The starting design was a 93-residue helical minibinder set against the bacterial hemoglobin-like protein HbO. All structures and outcomes described here came from computation, and none from experiment.

Target sequence: MTQTPYDYIGEEKLHELVDVFYSHVSVHEELAPLFPADLSETARKQKQFLTQFLGGPMLYTEEHGHPMLRARHMPFVITPQQAENWLSCMKQAMDDVNLSGDIREYILERLTMTAHHMVNHP

Starting design: SAIERLAEYYADLAMYNAQMLLGKLPMSSKILREIVKIYDDAMDKLEAVVKENAAGGSEKEAEKKFKKIFEDFKAALQKVIKKNSDIEFKFKN

The two are predicted to dock like this:
Amino acid sequence: MTQTPYDYIGEEKLHELVDVFYSHVSVHEELAPLFPADLSETARKQKQFLTQFLGGPMLYTEEHGHPMLRARHMPFVITPQQAENWLSCMKQAMDDVNLSGDIREYILERLTMTAHHMVNHP
Amino acid sequence: SAIERLAEYYADLAMYNAQMLLGKLPMSSKILREIVKIYDDAMDKLEAVVKENAAGGSEKEAEKKFKKIFEDFKAALQKVIKKNSDIEFKFKN
Repeated sequence: MTQTPYDYIGEEKLHELVDVFYSHVSVHEELAPLFPADLSETARKQKQFLTQFLGGPMLYTEEHGHPMLRARHMPFVITPQQAENWLSCMKQAMDDVNLSGDIREYILERLTMTAHHMVNHP
Repeated sequence: SAIERLAEYYADLAMYNAQMLLGKLPMSSKILREIVKIYDDAMDKLEAVVKENAAGGSEKEAEKKFKKIFEDFKAALQKVIKKNSDIEFKFKN
């Protein structure tokens, strides 16, 4: 009855968004060092995570178990600036794939909540 | 410290439950803001317990407070569910 964000955006656009997002991350001087040089597995996992995050199939949990977001990032220093850099790359990717309007703002607010949850250093 | 790690565990559970629920409820800025507020309040309470423990609290009392905070968080989310949908939502514990 209620359409999920995943149903609204669709699998194809969600996958394109993730791929474009990592194209921006890969050239961002402050973010790129936080990620592996080869982003293919990172992007695959992010597609699974965002699918589940937006109400689609539980692909991430089925393969990887419960997402322990802070625990997975405990070895790394995550600052508020890095969270903003991450969100900036996501906003640019949303622009690039023509994701706009109310659905964009809704997804972005949810991702902002998640990004700030990851911050572990002032 | 063990208390900080336990607080982070409950913070991850809270974020997980909030986001999974948001994925199943109507796409509404009002609902989102309600759930973000519930989540933020829970995080503030977890942080307060960590600070109290660092000032000389018992680990066992801190754990009891974390569990209470998480139960209250789930109860608050359940109220949002009842106001906005007929779904049955299974909380991750």

The binder's first helix supplied most of the contacts. Its Glu8 formed a salt bridge with target Arg70, its Asp12 hydrogen-bonded to target His117 and the Arg70 backbone, and its Gln19 hydrogen-bonded to target Arg110 and Thr114. In the following loop, binder Met27 lay among target Pro5, Tyr8, Ile103 and Tyr106. The binder's second helix ran along the target's helical stretch from Tyr106 to His117.

## N53V

Binder Asn53, in the second helix, had no lasting contact with the target. With N53V, engagement was predicted to be preserved. Valine made no steady contact either, which probably explained the indifference, and the starting design remained the running best.

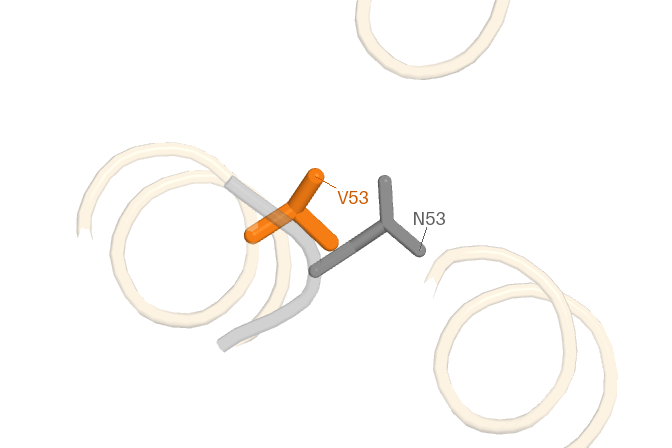
N53V, with the old side chain in gray and the new in orange; target residues, blue in close-ups, were too distant to be drawn. Dashes in these pictures mark polar contacts in a single prediction; the description keeps to bonds found in a majority of the models.

## Y39E

Binder Tyr39, in the second helix, rested against target Met113 and hydrogen-bonded to His117. In a word, the prediction for Y39E was worse. Glutamate still met Met113 but lost the bond to His117. Elsewhere, binder Glu8 reached target Met74, while the backbone of binder Leu22 lost its bond to target Tyr106. A shorter, charged side chain seemed a poor substitute for a ring that could cover methionine and carry a hydroxyl out to histidine.

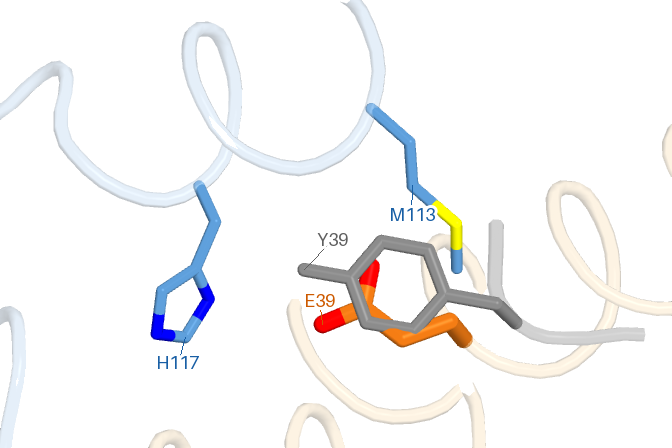
Y39E beside target Met113 and His117.

## Y39L

Y39L gave the same tyrosine's place beside target Met113 and His117 to a purely nonpolar residue. For this mutant, predicted affinity declined. Leucine only grazed Met113 and could not bond to His117, and binder Leu32 lost contact with target Arg110. Together, the two replacements suggested that the site needed tyrosine's combination of reach, surface and polar tip, and Tyr39 stayed.

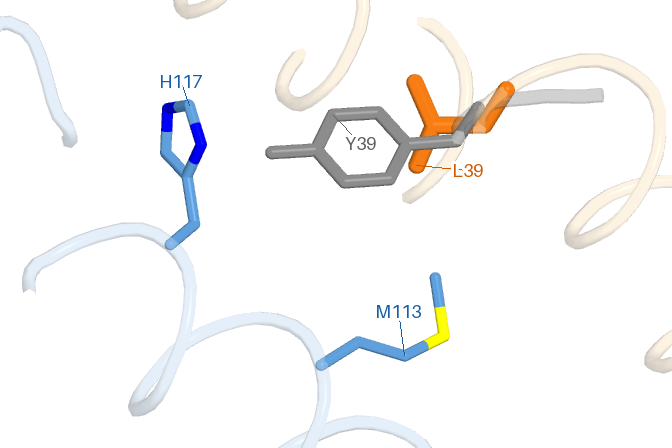
Y39L with target Met113 and His117.

## L22Y

Binder Leu22, in the first helix, leaned on target Arg110 and hydrogen-bonded through its backbone to Tyr106. When L22Y was introduced, binding was predicted to weaken greatly. The mutant could not be placed reliably on the target, so no new contacts could be read. The larger, rigid ring may not have fitted, but that remained conjecture.

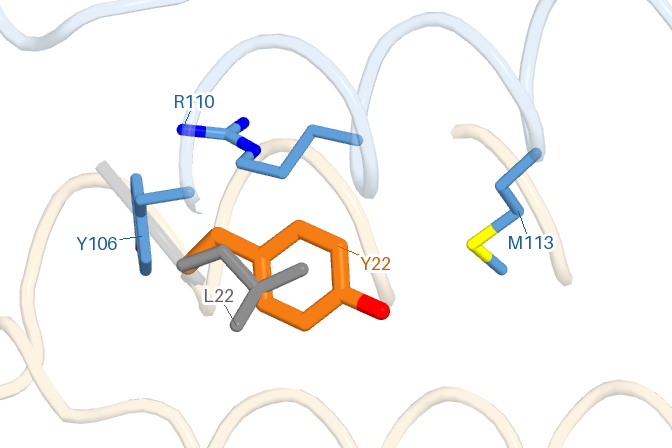
L22Y with target Tyr106, Arg110 and Met113.

## K92N

Binder Lys92, in a loop near the chain's end, touched target His66. As a variant of the running best, K92N was computed to be about equally effective. Asparagine kept the contact and added a hydrogen bond to His66. Such a bond may gain little when it merely replaces bonds to water, and the mutation was not kept.

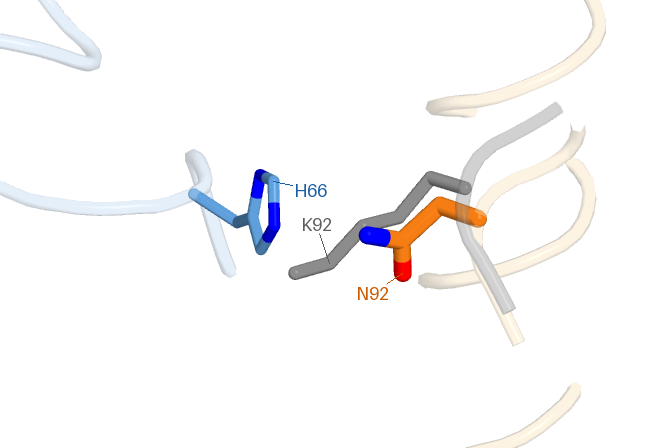
K92N next to target His66.

## K60A

Binder Lys60, in the third helix, made no regular contact with the target. If the binder took on K60A, its engagement was expected to be preserved. Alanine likewise found no partner, so the lost charge apparently mattered little to recognition. The starting design still stood.

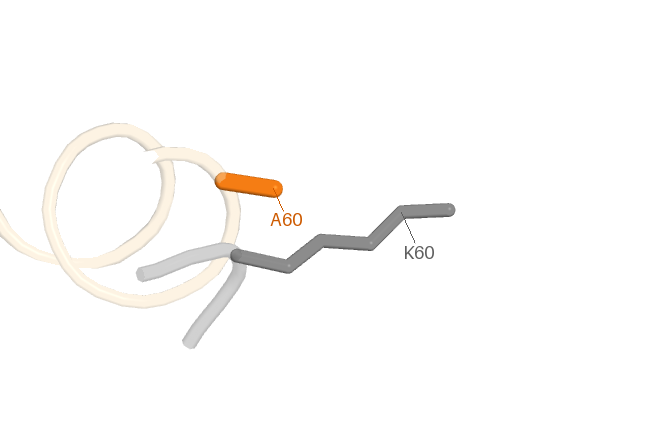
K60A, with no target residue near enough to show.

## M15H

Binder Met15, in the first helix, lay against target Met113, Thr114 and His117. The computed verdict on M15H was, in a word, better. Histidine retained these neighbors, reached target Phe53 and hydrogen-bonded to Thr114, while binder Gln19 gained contact with target Met113. The ring probably suited this partly polar site by offering both a packing surface and a bonding nitrogen. The mutant became the running best.

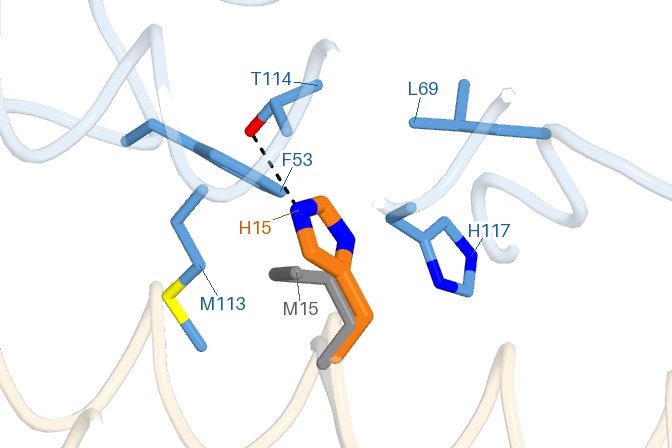
M15H among target Phe53, Leu69, Met113, Thr114 and His117.

## S29L

Binder Ser29, early in the second helix, had no steady partner on the target. For the S29L mutant, predicted affinity held steady. Leucine met target Glu105 and Tyr106; binder Arg33 gained a salt bridge to target Glu109, and binder Tyr16 a hydrogen bond to target His66, while binder Gln19 left target Met113. The added contacts brought no evident benefit, and serine stayed.

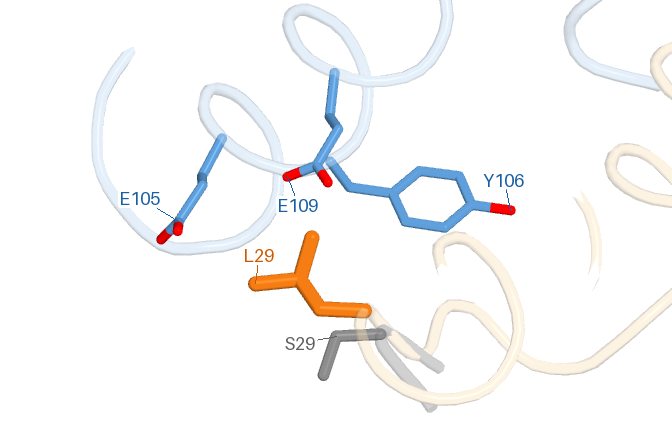
S29L near target Glu105, Tyr106 and Glu109.

## H15I

H15I replaced the binder histidine that touched target Phe53, Met113 and His117 and bonded to Thr114. With this mutation introduced, modelled binding weakened. Isoleucine kept the neighbors methionine had had, but lacked the Phe53 contact and the Thr114 bond, and binder Gln19 parted from target Met113. Nonpolar bulk alone therefore seemed to serve this site less well, and His15 was retained.

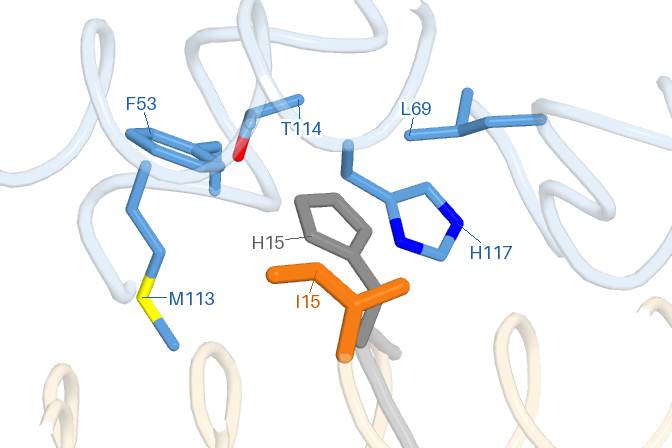
H15I among target Phe53, Leu69, Met113, Thr114 and His117.

## L32V

Binder Leu32, in the second helix, sat against target Tyr106, Glu109 and Arg110. As a variant of the running best, L32V was predicted to be a stronger binder. Valine touched the same residues. Elsewhere, binder Ser29 gained a hydrogen bond to target Glu109, and binder Asp12 met target Leu69 and bonded to its backbone. The smaller side chain may have let the binder settle more favorably. L32V was carried forward with M15H.

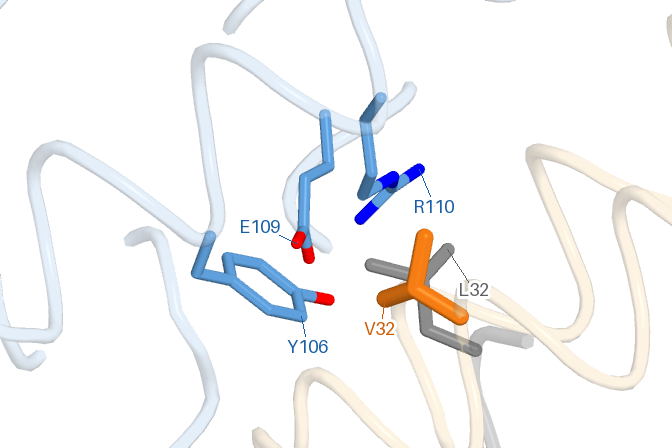
L32V against target Tyr106, Glu109 and Arg110.

## G23N

Binder Gly23, late in the first helix, only brushed target Thr4, Pro5, Phe53, Leu54, Gly55, Tyr106 and Arg110. When the binder took on G23N, its predicted engagement was enhanced. Asparagine hydrogen-bonded to the Phe53 backbone and to Arg110, and nestled against Leu54 and Gly55. Binder Met27 gained contacts with target Gln3, Thr4 and Ile103, although binder Tyr16 lost target Phe53 and binder Met20 lost target Gln52 and Met58.

The amide probably helped by filling space that glycine had left open and linking two separate segments of the target. G23N joined M15H and L32V in the running best.

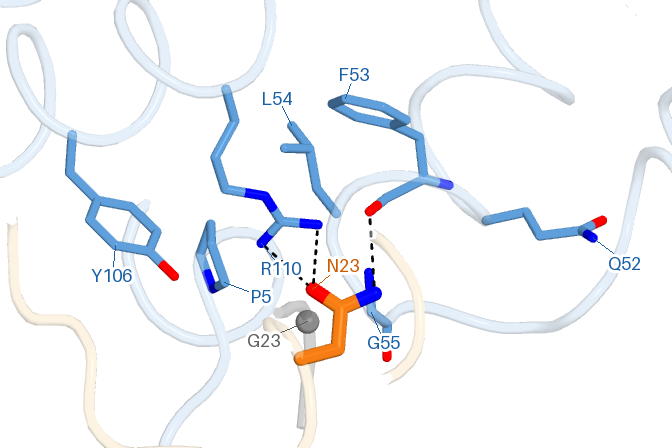
G23N surrounded by target Pro5, Gln52, Phe53, Leu54, Gly55, Tyr106 and Arg110.

## N53V in a new background

Binder Asn53 still lacked a steady target contact when N53V was tried again. In a word, the prediction was neutral. Valine once more found no partner, suggesting that the intervening mutations had not drawn this position into the interface, and it was not adopted.

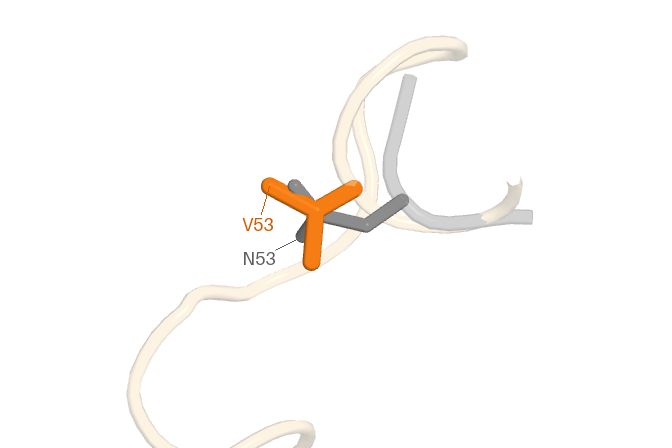
N53V, again with no target residue close enough to draw.

## S29L in a new background

Binder Ser29 now hydrogen-bonded to target Glu109, so S29L had an interaction to remove. For this mutant, computed affinity held about level. Leucine lay against target Glu105 and Glu109, while binder Met27 lost target Ile103. The new packing may have offset what was lost, and the running best was unchanged.

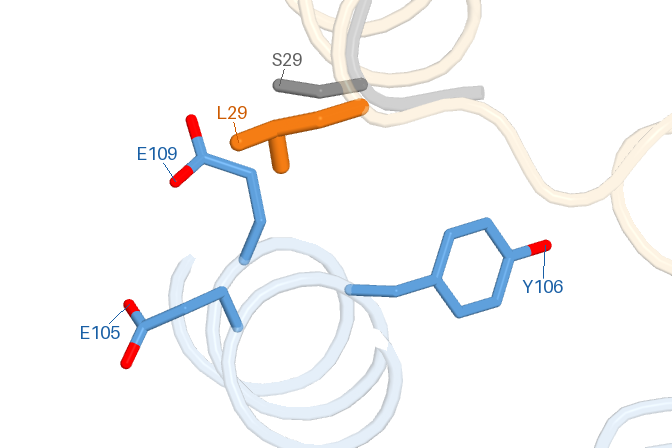
S29L alongside target Glu105, Tyr106 and Glu109.

## E8D

Binder Glu8, in the first helix, rested on target Arg70 and formed a salt bridge with it. With E8D introduced, binding was expected to stay about the same. Aspartate kept both interactions, though binder Asp12 lost a bond to the backbone of target Ala71. Either length of acidic side chain seemed able to meet the flexible arginine, and Glu8 remained.

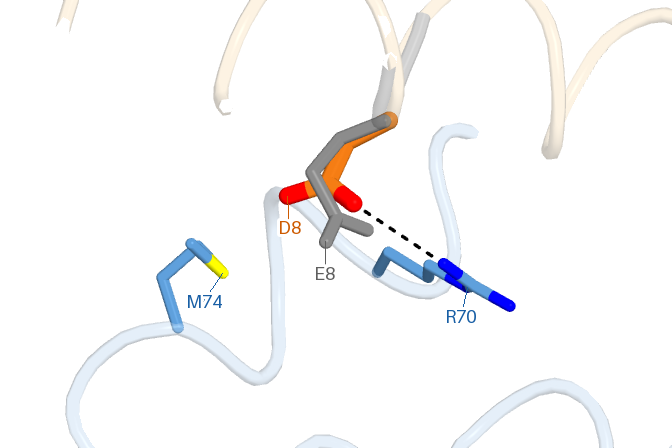
E8D with target Arg70 and Met74.

## N23T

Binder Asn23 linked the backbone of target Phe53 with Arg110 and touched Leu54 and Gly55. As a variant of the running best, N23T was modelled as a weaker binder. Threonine kept the hydrogen bonds and the Gly55 contact but missed Leu54. Binder Met27 lost target Gln3 and Ile103, while binder Gln19 and Met20 gained target Met113 and Met58, respectively. Since the bonds survived, asparagine's advantage probably lay in its shape and the seating of the nearby loop. Asn23 was kept.

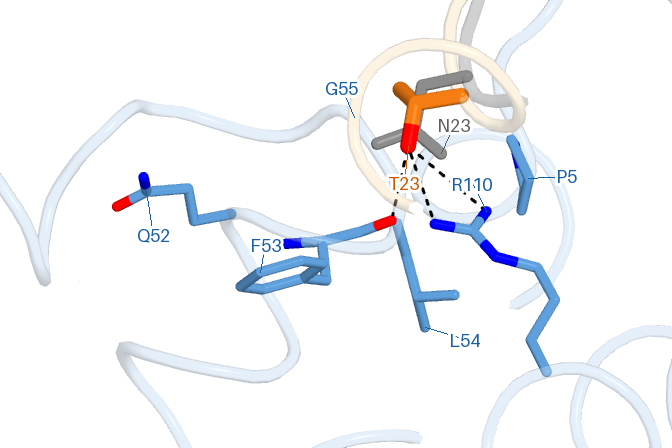
N23T amid target Pro5, Gln52, Phe53, Leu54, Gly55 and Arg110.

## R5K

Binder Arg5, early in the first helix, made only glancing contact with target Met74. If the binder took on R5K, its engagement was predicted to be preserved. Lysine lay more fully against Met74, but exchanging one long, positive side chain for another apparently mattered little here, and arginine stayed.

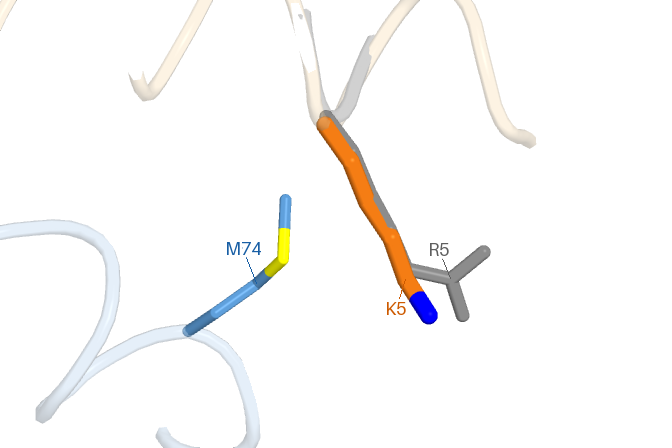
R5K beside target Met74.

## R33V

Binder Arg33, in the second helix, formed a salt bridge with target Glu109. Summed up in a word, the predicted effect of R33V was neutral. Valine had no lasting contact with the target. The bridge thus seemed dispensable, perhaps because pairing the charges barely repaid the cost of drawing them from water. The running best did not change.

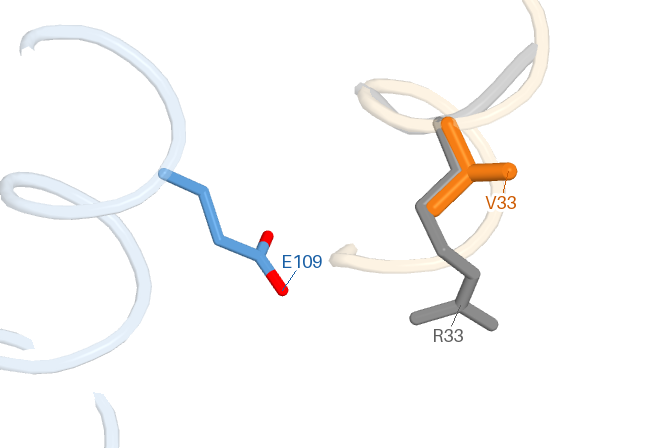
R33V with target Glu109.

## Y16D

Binder Tyr16, in the first helix, lay against His66 and Pro67 in a target loop. For the Y16D mutant, predicted affinity held steady. Aspartate had no consistent partner; binder Lys92 gained a hydrogen bond to target His66, and binder Met27 lost target Ile103. The contacts did not clearly explain why losing the ring was tolerated. The mutation was not carried forward.

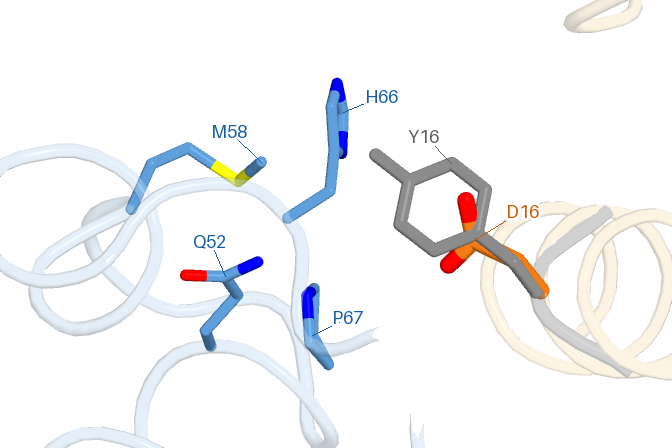
Y16D with target Gln52, Met58, His66 and Pro67.

## The final design

The best design overall combined M15H/G23N/L32V. It was predicted to bind far better than the starting design, and its interface was modelled with confidence.

Final design: SAIERLAEYYADLAHYNAQMLLNKLPMSSKIVREIVKIYDDAMDKLEAVVKENAAGGSEKEAEKKFKKIFEDFKAALQKVIKKNSDIEFKFKN

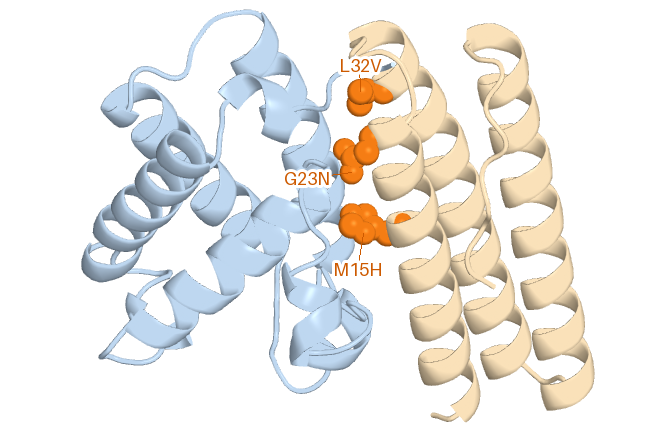
The whole final complex, with the target in pale blue, the binder in pale orange and the side chains of M15H/G23N/L32V as orange spheres.

## What HbO wanted from a binder

The predictions favored side chains that combined close fit with hydrogen bonding along the target's helix from Tyr106 to His117 and around its Phe53. On the binder, this meant histidine at 15 to bond with target Thr114, asparagine at 23 to link the target's Phe53 backbone with Arg110, and tyrosine at 39 to cover target Met113 and reach His117. At 32, compact valine was preferred to leucine. Binder Asp12, Gln19 and Met27 made extensive contacts but were never mutated, so their importance rested on the modelled structures alone.

The predictions disfavored tyrosine at binder position 22 most strongly, and also glutamate or leucine at 39, isoleucine or methionine at 15, and threonine or glycine at 23. Either acidic residue served at 8, and the mutations tried at 5, 16, 29, 33, 53, 60 and 92 made little difference, even where contacts were gained or lost. An added contact alone did not ensure stronger predicted binding; its location and the shape of the side chain making it appeared to matter more.